The starting design was an antibody Fv modelled against the bacterial ferredoxin Fer. All structures and binding outcomes described here were predicted by computation, and none was measured.

Target: MKILFHRSKCIGCNYCVEQAPQRWQMSRRDGKCVLVGGRLKGTMHQADVGEEERESVERAASVCPVKIIRIAR

Starting design: VH: EVQLVESGGSVVQPGRALRLSCAASGITISDYNMYWVRQAPGKGLEWLGYIRWGDGDTYYADSVKGRFTISRDNSKNTLYLQMNSLRIEDTAVYYCAKDKTEGGPGKFAMDVWGQGTTVTVSS VL: QSVLTQPRSVSGSPGQSVTISCTGTSSDLRSGYKVSWYQQHPGKAPKFMIYDNSKRPSGVPDRFSGSKSGNTASLIISGLQAEDEADYYCSSLADGGTVVFGGGTQLTVL

The two are predicted to dock like this:
């Protein structure tokens, strides 16, 4: 599956890290989440990850108050 | 001891502008998310918006977006609320508050509050 | 809509326990969202009582406790004392990255 992450809109609440700590970590530089294994393409960070992570990534997308985590096929 | 002191509240006519200040001591305000909250007479608490630690991005409640602006002056360790196009329903006690977390993931939890400053909008 | 619903009022006798509820809509108080609680006496600023659903700040008596299950958070006050008579507000992040307060609950100690 492909994860899309609009990092510049992150508010730094840490909720995504709490749900999927293997895939998101908080940056100490700017207090926004980093998508582990992500590559910036345009304004979106993207990562291709295995389907075994689907449940935790779906939880992270669900708790994000600004809805900046999206799963694409 | 952390202390927040609001000032600048007054009686003003509708359509006028007013700037509130929140002077902080015991902390560096740029290290915290800083909040404005108001309470109309006999009513509950209403969150108005905040300024993010570090980068200073601002976020607003829909009720005040476009009319109110949050800013800070780090050299004076002071938070501001600029209120434009004031309405009678903006009559309230205005509080500033700080986030519990210094320089990190915000808790969106307000651990220290000021005493409030009163704004009355009447014709 | 971002609304936290609290009962308008609750009451209890000295020494008893009361529970104040805070219920979110489908977009509020979801699993993973955190709730804070504030106490406000008349004419005073709100006081920080509970954060992260159940954690007490330093100086808050242990008779104050919090919990969250599903979309409902609870503030539990045991061993009620006269000074607990106040208004109580819950608060949480809401969709869109804003913060929302509940409507408030007036606690009367009879």
């Amino acid at each position: 599956m492909k994860i899309l992450f609009h990092r510049s809109k992150c508010i730094g609440c840490n909720y995504c890290v709490e749900q999927a700590p293997q895939r998101w970590q908080m940056s100490r530089r700017d207090g926004k989440c980093v998508l582990v294994g992500g590559r910036l393409k345009g304004t979106m960070h993207q990562a291709d990850v295995g389907e075994e992570e689907r449940e935790s990534v779906e939880r992270a997308a669900s708790v994000c108050p600004v809805k900046i985590i999206r799963i694409a096929r | 001891e952390v202390q927040l002191v609001e000032s600048g509240g007054s009686v003003v006519q509708p359509g006028r502008a007013l700037r509130l200040s929140c002077a902080a001591s015991g902390i560096t305000i740029s290290d915290y998310n800083m909040y404005w909250v108001r309470q109309a007479p006999g009513k509950g608490l209403e969150w108005l918006g905040y300024i993010r630690w570090g980068d200073g991005d601002t976020y607003y409640a829909d009720s005040v977006k476009g009319r109110f602006t949050i800013s800070r002056d780090n050299s004076k360790n002071t938070l501001y609320l600029q209120m434009n196009s004031l309405r009678i329903e903006d009559t309230a006690v205005y509080y500033c508050a700080k986030d519990k977390t210094e320089g990190g993931p915000g808790k969106f939890a307000m651990d220290v509050w000021g005493q409030g400053t009163t704004v009355t909008v009447s014709s | 809509q971002s609304v936290l619903t609290q009962p308008r009022s609750v009451s209890g006798s000295p020494g008893q326990s009361v529970t104040i509820s805070c219920t979110g809509t489908s977009s509020d108080l979801r699993s993973g969202y955190k709730v804070s609680w504030y106490q406000q006496h008349p004419g005073k600023a709100p006081k920080f009582m509970i954060y992260d659903n159940s954690k007490r700040p330093s100086g808050v008596p242990d008779r104050f406790s919090g919990s969250k299950s599903g979309n409902t958070a609870s503030l539990i006050i045991s061993g009620l004392q006269a000074e607990d008579e106040a208004d109580y507000y819950c608060s949480s992040l809401a969709d869109g990255g804003t913060v929302v307060f509940g409507g408030g609950t007036q606690l009367t100690v009879l």

Residues are numbered sequentially along each chain. HC and LC mark the binder's heavy and light chains, and unprefixed residues belong to the target.

In CDR-H2, HC R52 hydrogen-bonded to the backbone of target D30 and G31, HC W53 lay against the same residues, and HC Y59 met I11. CDR-H3 covered the loop from I11 to N14 and reached M26. LC Y33 and LC L93 flanked Y15, LC K34 formed a salt bridge with E18, and LC R30 and LC G96 hydrogen-bonded to the backbone of S62 and P65, respectively.

## Round 1: LC S31D and LC G97H

Both substitutions replaced small residues: LC S31 grazed target V63, and LC G97 brushed I11, P65 and V66. The variant scored below the starting design and could not be placed confidently on the target. Charge or bulk beside these nonpolar residues may have been unfavorable, but the two effects were not separated.

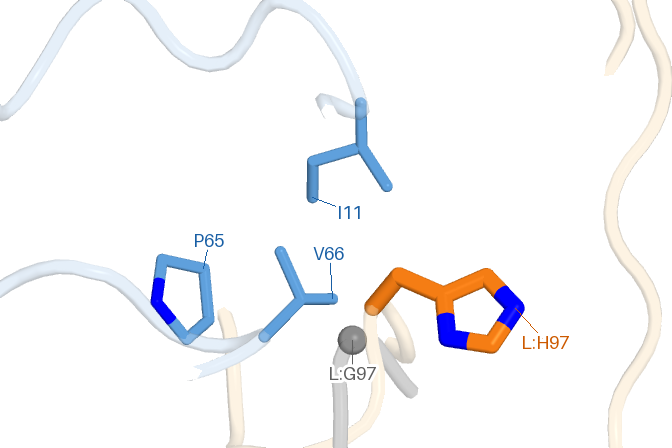
LC G97H near target I11, P65 and V66, with the old side chain in gray, the new one in orange and the target in blue. Only one of the repeated predictions is pictured each time, with dashes for its possible hydrogen bonds; only those that persist from model to model count as bonds in the text.

## Round 2: LC L93I

LC L93, which rested against target I11 and Y15, was exchanged for its isomer. This was predicted to be deleterious. Isoleucine kept Y15 but traded I11 for P65, and HC F108 also lost I11, although HC W53 gained R28. Moving the side-chain branch probably loosened the packing around I11.

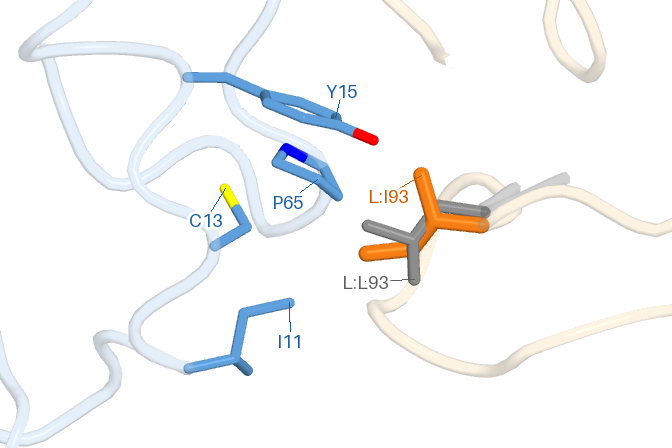
LC L93I among target I11, C13, Y15 and P65.

## Round 3: LC Y33P and LC G96M

Proline replaced LC Y33, whose ring lay across target Y15, V63 and P65, and methionine replaced LC G96, a backbone partner of P65. The pair came out behind in the prediction, with no reliable binding geometry. Either losing the aromatic surface or crowding the glycine site could have been responsible.

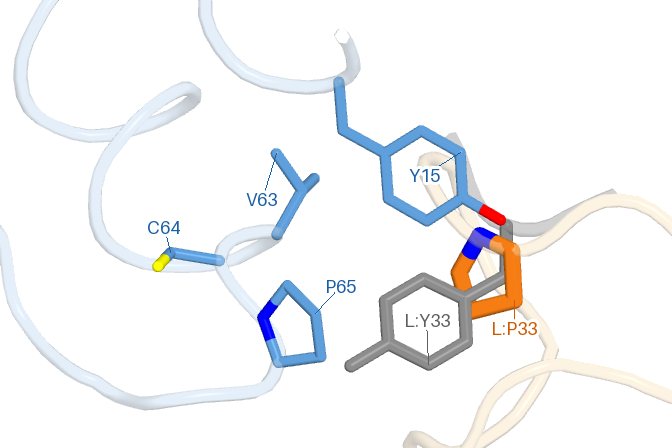
LC Y33P beside target Y15, V63 and P65.

## Round 4: HC G106N and LC L93D

Before these substitutions, HC G106 shared a backbone hydrogen bond with target G12, and LC L93 contacted I11 and Y15. The modelled interface deteriorated sharply, and the binder's placement became uncertain. Burying a carboxylate in a hydrophobic site was a plausible cause, although this round alone could not assign the loss.

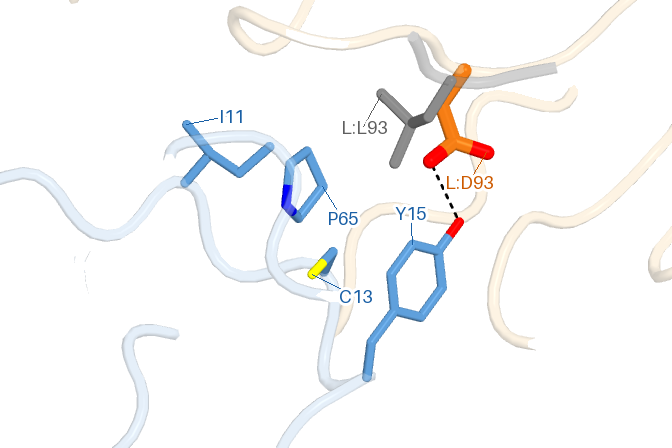
LC L93D among target I11, C13, Y15 and P65.

## Round 5: HC R52V

Valine replaced HC R52, which hydrogen-bonded to the backbone of target D30 and G31 and leaned on K32. By the model, the variant was far less likely to bind, and the starting design remained the current lead. No dependable complex emerged. Valine has neither arginine's reach nor its side-chain donors, suggesting that those bonds anchored CDR-H2.

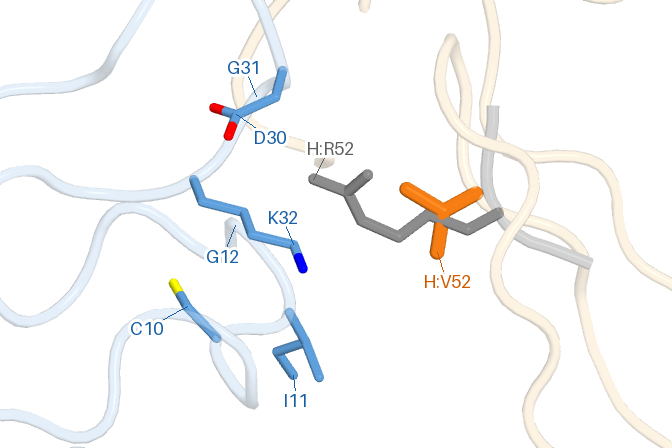
HC R52V facing target I11, D30, G31 and K32.

## Round 6: HC G54K

Lysine was introduced at HC G54, which had no persistent contact with the target. The substitution was predicted to be beneficial, and the variant became the current lead. The new side chain lay along R29 and D30. Its length probably extended the interface over this loop, since the contact was one of packing, with no salt bridge to D30 seen.

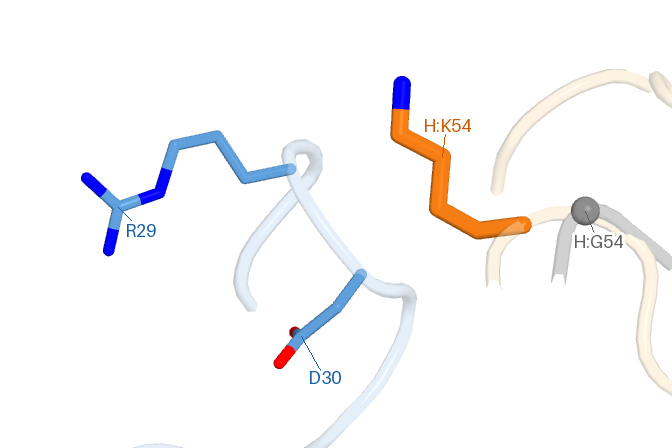
HC G54K beside target R29 and D30.

## Round 7: LC G32V and LC A94L

Larger hydrophobic residues replaced LC G32, which skimmed target Y15 and V63, and LC A94, which skimmed P65. The result scored below the current lead. Valine settled against V63, while leucine remained marginal. Gains elsewhere included a salt bridge from LC D95 to K67, but LC K34 lost its backbone hydrogen bond to Y15. The added bulk may have displaced CDR-L1 enough to outweigh the gains.

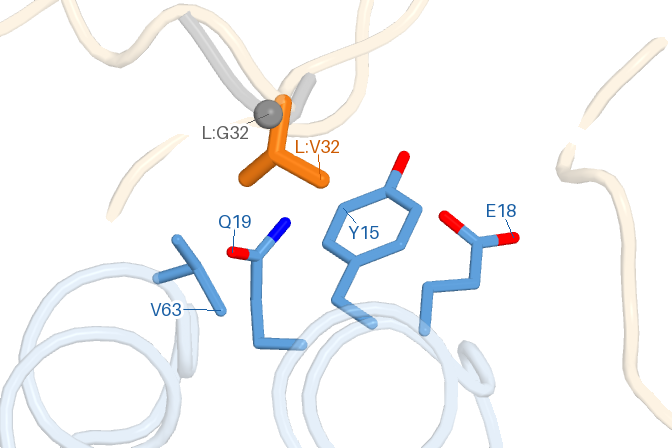
LC G32V near target Y15, E18, Q19 and V63.

## Round 8: HC G106N and LC T98R

Asparagine again replaced HC G106, the backbone partner of target G12, now alongside arginine at LC T98, which made no lasting target contact. This variant came out ahead in the prediction, and both substitutions were carried forward.

HC N106 kept the G12 bond, and LC R98 did not engage the target. Elsewhere, LC D95 gained a salt bridge with K67, while HC R52 lost a hydrogen bond to the I11 backbone. The benefit may have been indirect and could not be credited to either substitution. It did point to LC L93D as the likelier liability in round 4.

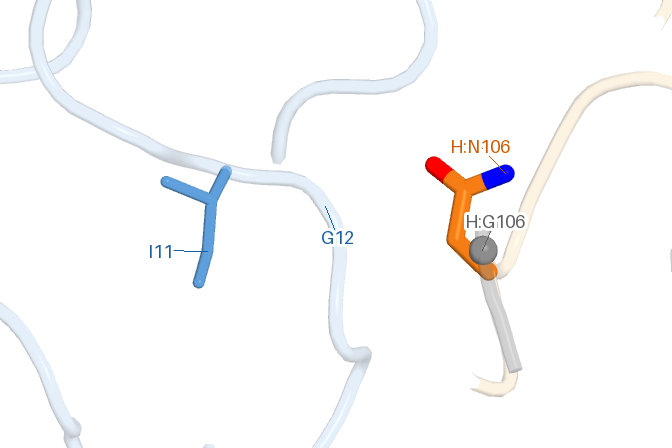
HC G106N beside target I11 and G12.

## Round 9: HC N106I and HC F108W

These substitutions altered HC N106, bonded through its backbone to target G12, and HC F108, which covered I11 and C13. Together they were predicted to be deleterious. Both new residues preserved those contacts, but HC P105 lost M26. The bulkier side chains may have shifted CDR-H3, although the contacts offered only a partial explanation.

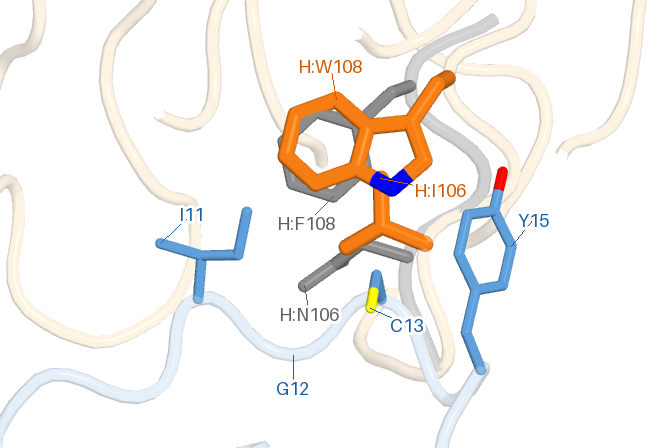
HC F108W and HC N106I with target I11, G12, C13 and Y15.

## Round 10: HC N106P and LC G97P

Prolines replaced HC N106, with its backbone bond to target G12, and LC G97, which lightly touched I11, P65 and V66. The modelled interface improved, and both entered the current lead.

HC P106, lacking an amide hydrogen, gave up the bond and only grazed G12 and C13, whereas LC P97 fitted against I11 and V66. HC R52 gained packing with I11, and LC Y33 a hydrogen bond to the V63 backbone. Against this, HC W53 left G31, HC F108 left I11, and HC D55 lost a salt bridge with K32. Added nonpolar contact and stiffer loops probably outweighed the losses, though neither proline was tested alone.

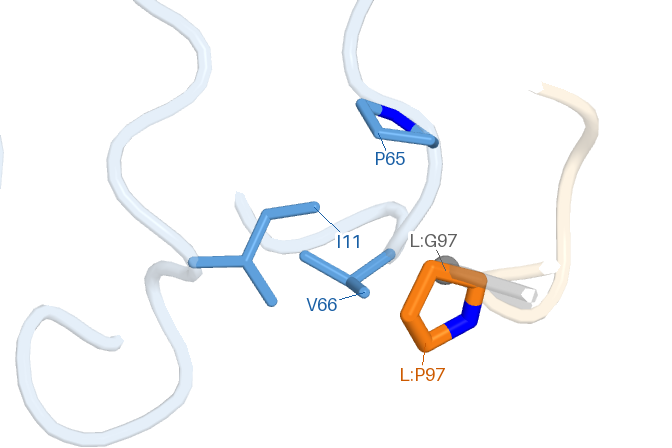
LC G97P near target I11, P65 and V66.

## Round 11: HC Y59L and LC Y33F

Two tyrosines were replaced: HC Y59 sat against target I11, and LC Y33 contacted Y15 and V63 and hydrogen-bonded to the latter's backbone. The variant was less likely to bind, by the model. Leucine scarcely reached I11. Phenylalanine kept the ring contacts and added P65, but lost the hydrogen bond. Either loss could have outweighed gains elsewhere, such as a bond from HC K54 to the R28 backbone.

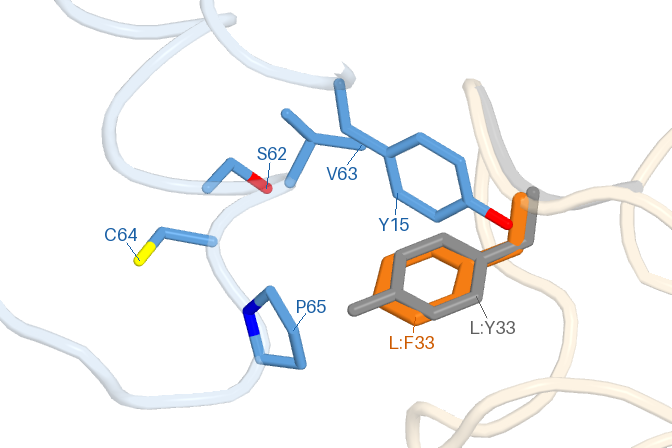
LC Y33F beside target Y15, S62, V63 and P65.

## Round 12: LC Y33F and LC K34I

Phenylalanine again replaced LC Y33, the partner of target Y15 and V63, while isoleucine replaced LC K34, which paired with E18. The design scored far below the current lead. LC F33 no longer held the target, and LC I34 only brushed Y15. HC F108 also lost C13, and LC R30 its bond to S62. Because the same phenylalanine had stayed in contact in round 11, the E18 salt bridge may have helped position CDR-L1.

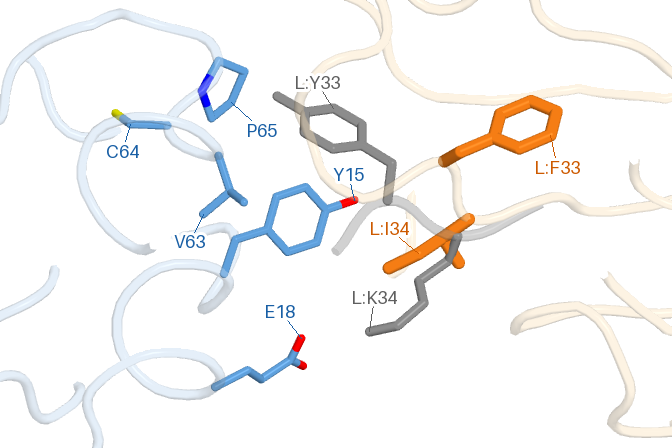
LC Y33F and LC K34I with target Y15, E18, V63 and P65.

## Round 13: HC P105G and LC G32L

Glycine replaced HC P105, which rested on target N14 and M26, and leucine replaced LC G32, at the fringe of Y15, Q19 and V63. The modelled interface deteriorated. Neither new residue maintained a target contact, and LC Y33 switched its hydrogen bond from V63 to E18. Removing the proline probably cost packing and rigidity, while the leucine may have disturbed CDR-L1.

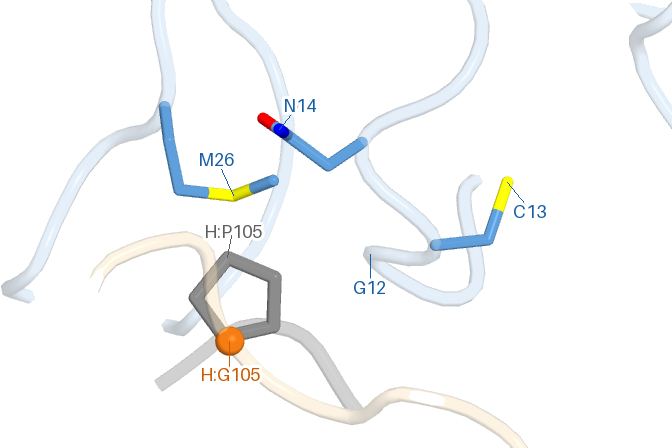
HC P105G near target G12, C13, N14 and M26.

## Round 14: HC R52K and HC Y59I

In the current lead, HC R52 hydrogen-bonded to the backbone of target I11, D30 and G31, and HC Y59 adjoined I11. Replacing both was predicted to be strongly deleterious. Lysine made only glancing contact with C10, I11 and K32, as did isoleucine with I11. Together with round 5, this suggested that the site needed arginine's branched hydrogen-bond donors beyond a positive charge, though losing the tyrosine may have contributed.

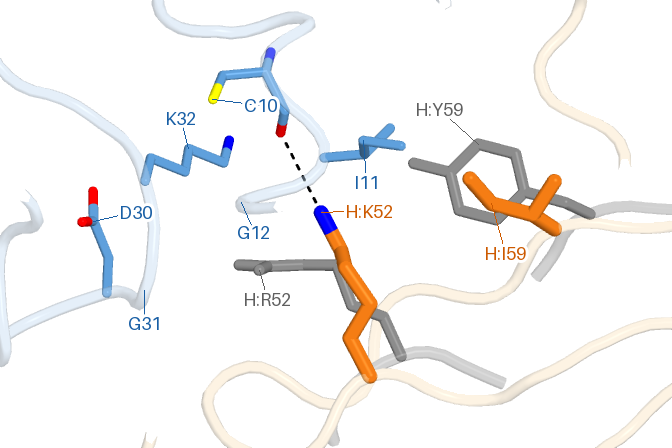
HC R52K and HC Y59I facing target C10, I11, D30, G31 and K32.

## Round 15: LC Y33Q

LC Y33, which lay against target Y15 and V63 and bonded to the V63 backbone, was changed alone. Glutamine came out behind in the prediction. It retained Y15 but lost V63, and extra packing by HC F108, LC R30 and LC K34 did not compensate. A flexible amide apparently could not span this surface as the hydroxyl-bearing ring did.

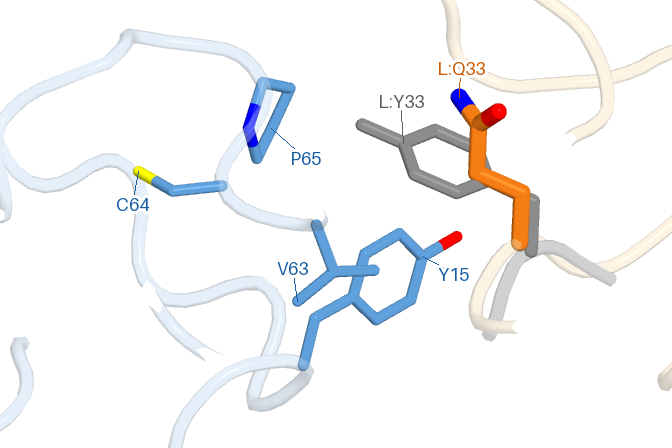
LC Y33Q beside target Y15, V63 and P65.

## Round 16: LC D95E

LC D95, which formed a salt bridge with target K67, was lengthened by a methylene group. The variant scored below the current lead. Glutamate still touched K67 but no longer formed the bridge, suggesting that the pairing depended on side-chain length as well as charge.

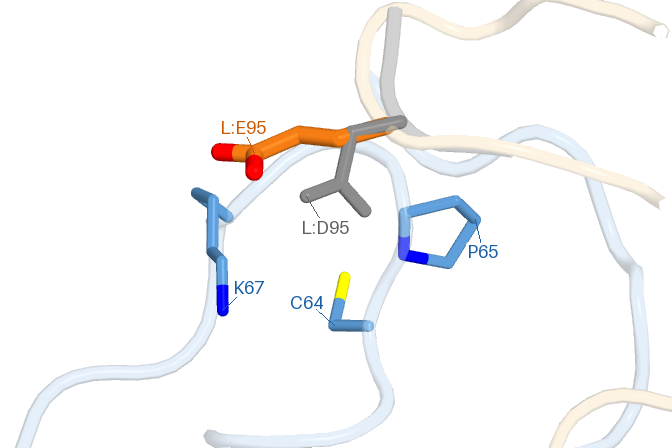
LC D95E near target C64, P65 and K67.

## The final design and the target's preferences

The best design overall came from round 10 and scored far above the start in the prediction. It carried HC G54K, HC G106P (by way of asparagine), LC G97P and LC T98R.

Final design: VH: EVQLVESGGSVVQPGRALRLSCAASGITISDYNMYWVRQAPGKGLEWLGYIRWKDGDTYYADSVKGRFTISRDNSKNTLYLQMNSLRIEDTAVYYCAKDKTEGGPPKFAMDVWGQGTTVTVSS VL: QSVLTQPRSVSGSPGQSVTISCTGTSSDLRSGYKVSWYQQHPGKAPKFMIYDNSKRPSGVPDRFSGSKSGNTASLIISGLQAEDEADYYCSSLADGPRVVFGGGTQLTVL

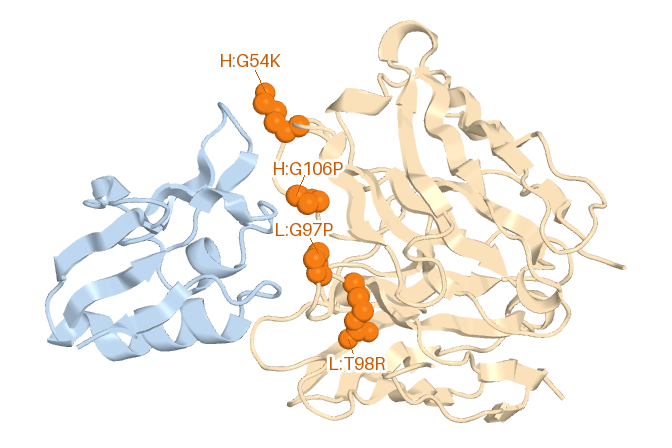
The final complex, with the target in pale blue, the binder in pale orange and side chains that differ from the start as orange spheres.

The predictions favored a binder that covered the target's nonpolar surface with closely fitted side chains. These were tyrosine at HC 59 and proline at LC 97 against I11, leucine at LC 93 against Y15 and P65, and tyrosine at LC 33 across Y15 and V63. Proline at HC 105 covered N14 and M26, and phenylalanine at HC 108 covered C13. Around this surface, the model favored arginine at HC 52 for the target backbone, lysine at HC 54 along D30, lysine at LC 34 opposite E18, and aspartate at LC 95 opposite K67.

Single substitutions supported the preferences at HC 52, HC 54, LC 33, LC 93 and LC 95, while the rest came from pairs and were less certain. The predictions argued most strongly against replacing HC R52 and, on paired evidence, against removing the charge at LC 34 or adding a negative one at LC 93. Variants with added bulk at LC 32 also fell behind. Even conservative exchanges at LC 93 and LC 95 were disfavored, suggesting that this target required a matching shape and reach as well as matching chemistry.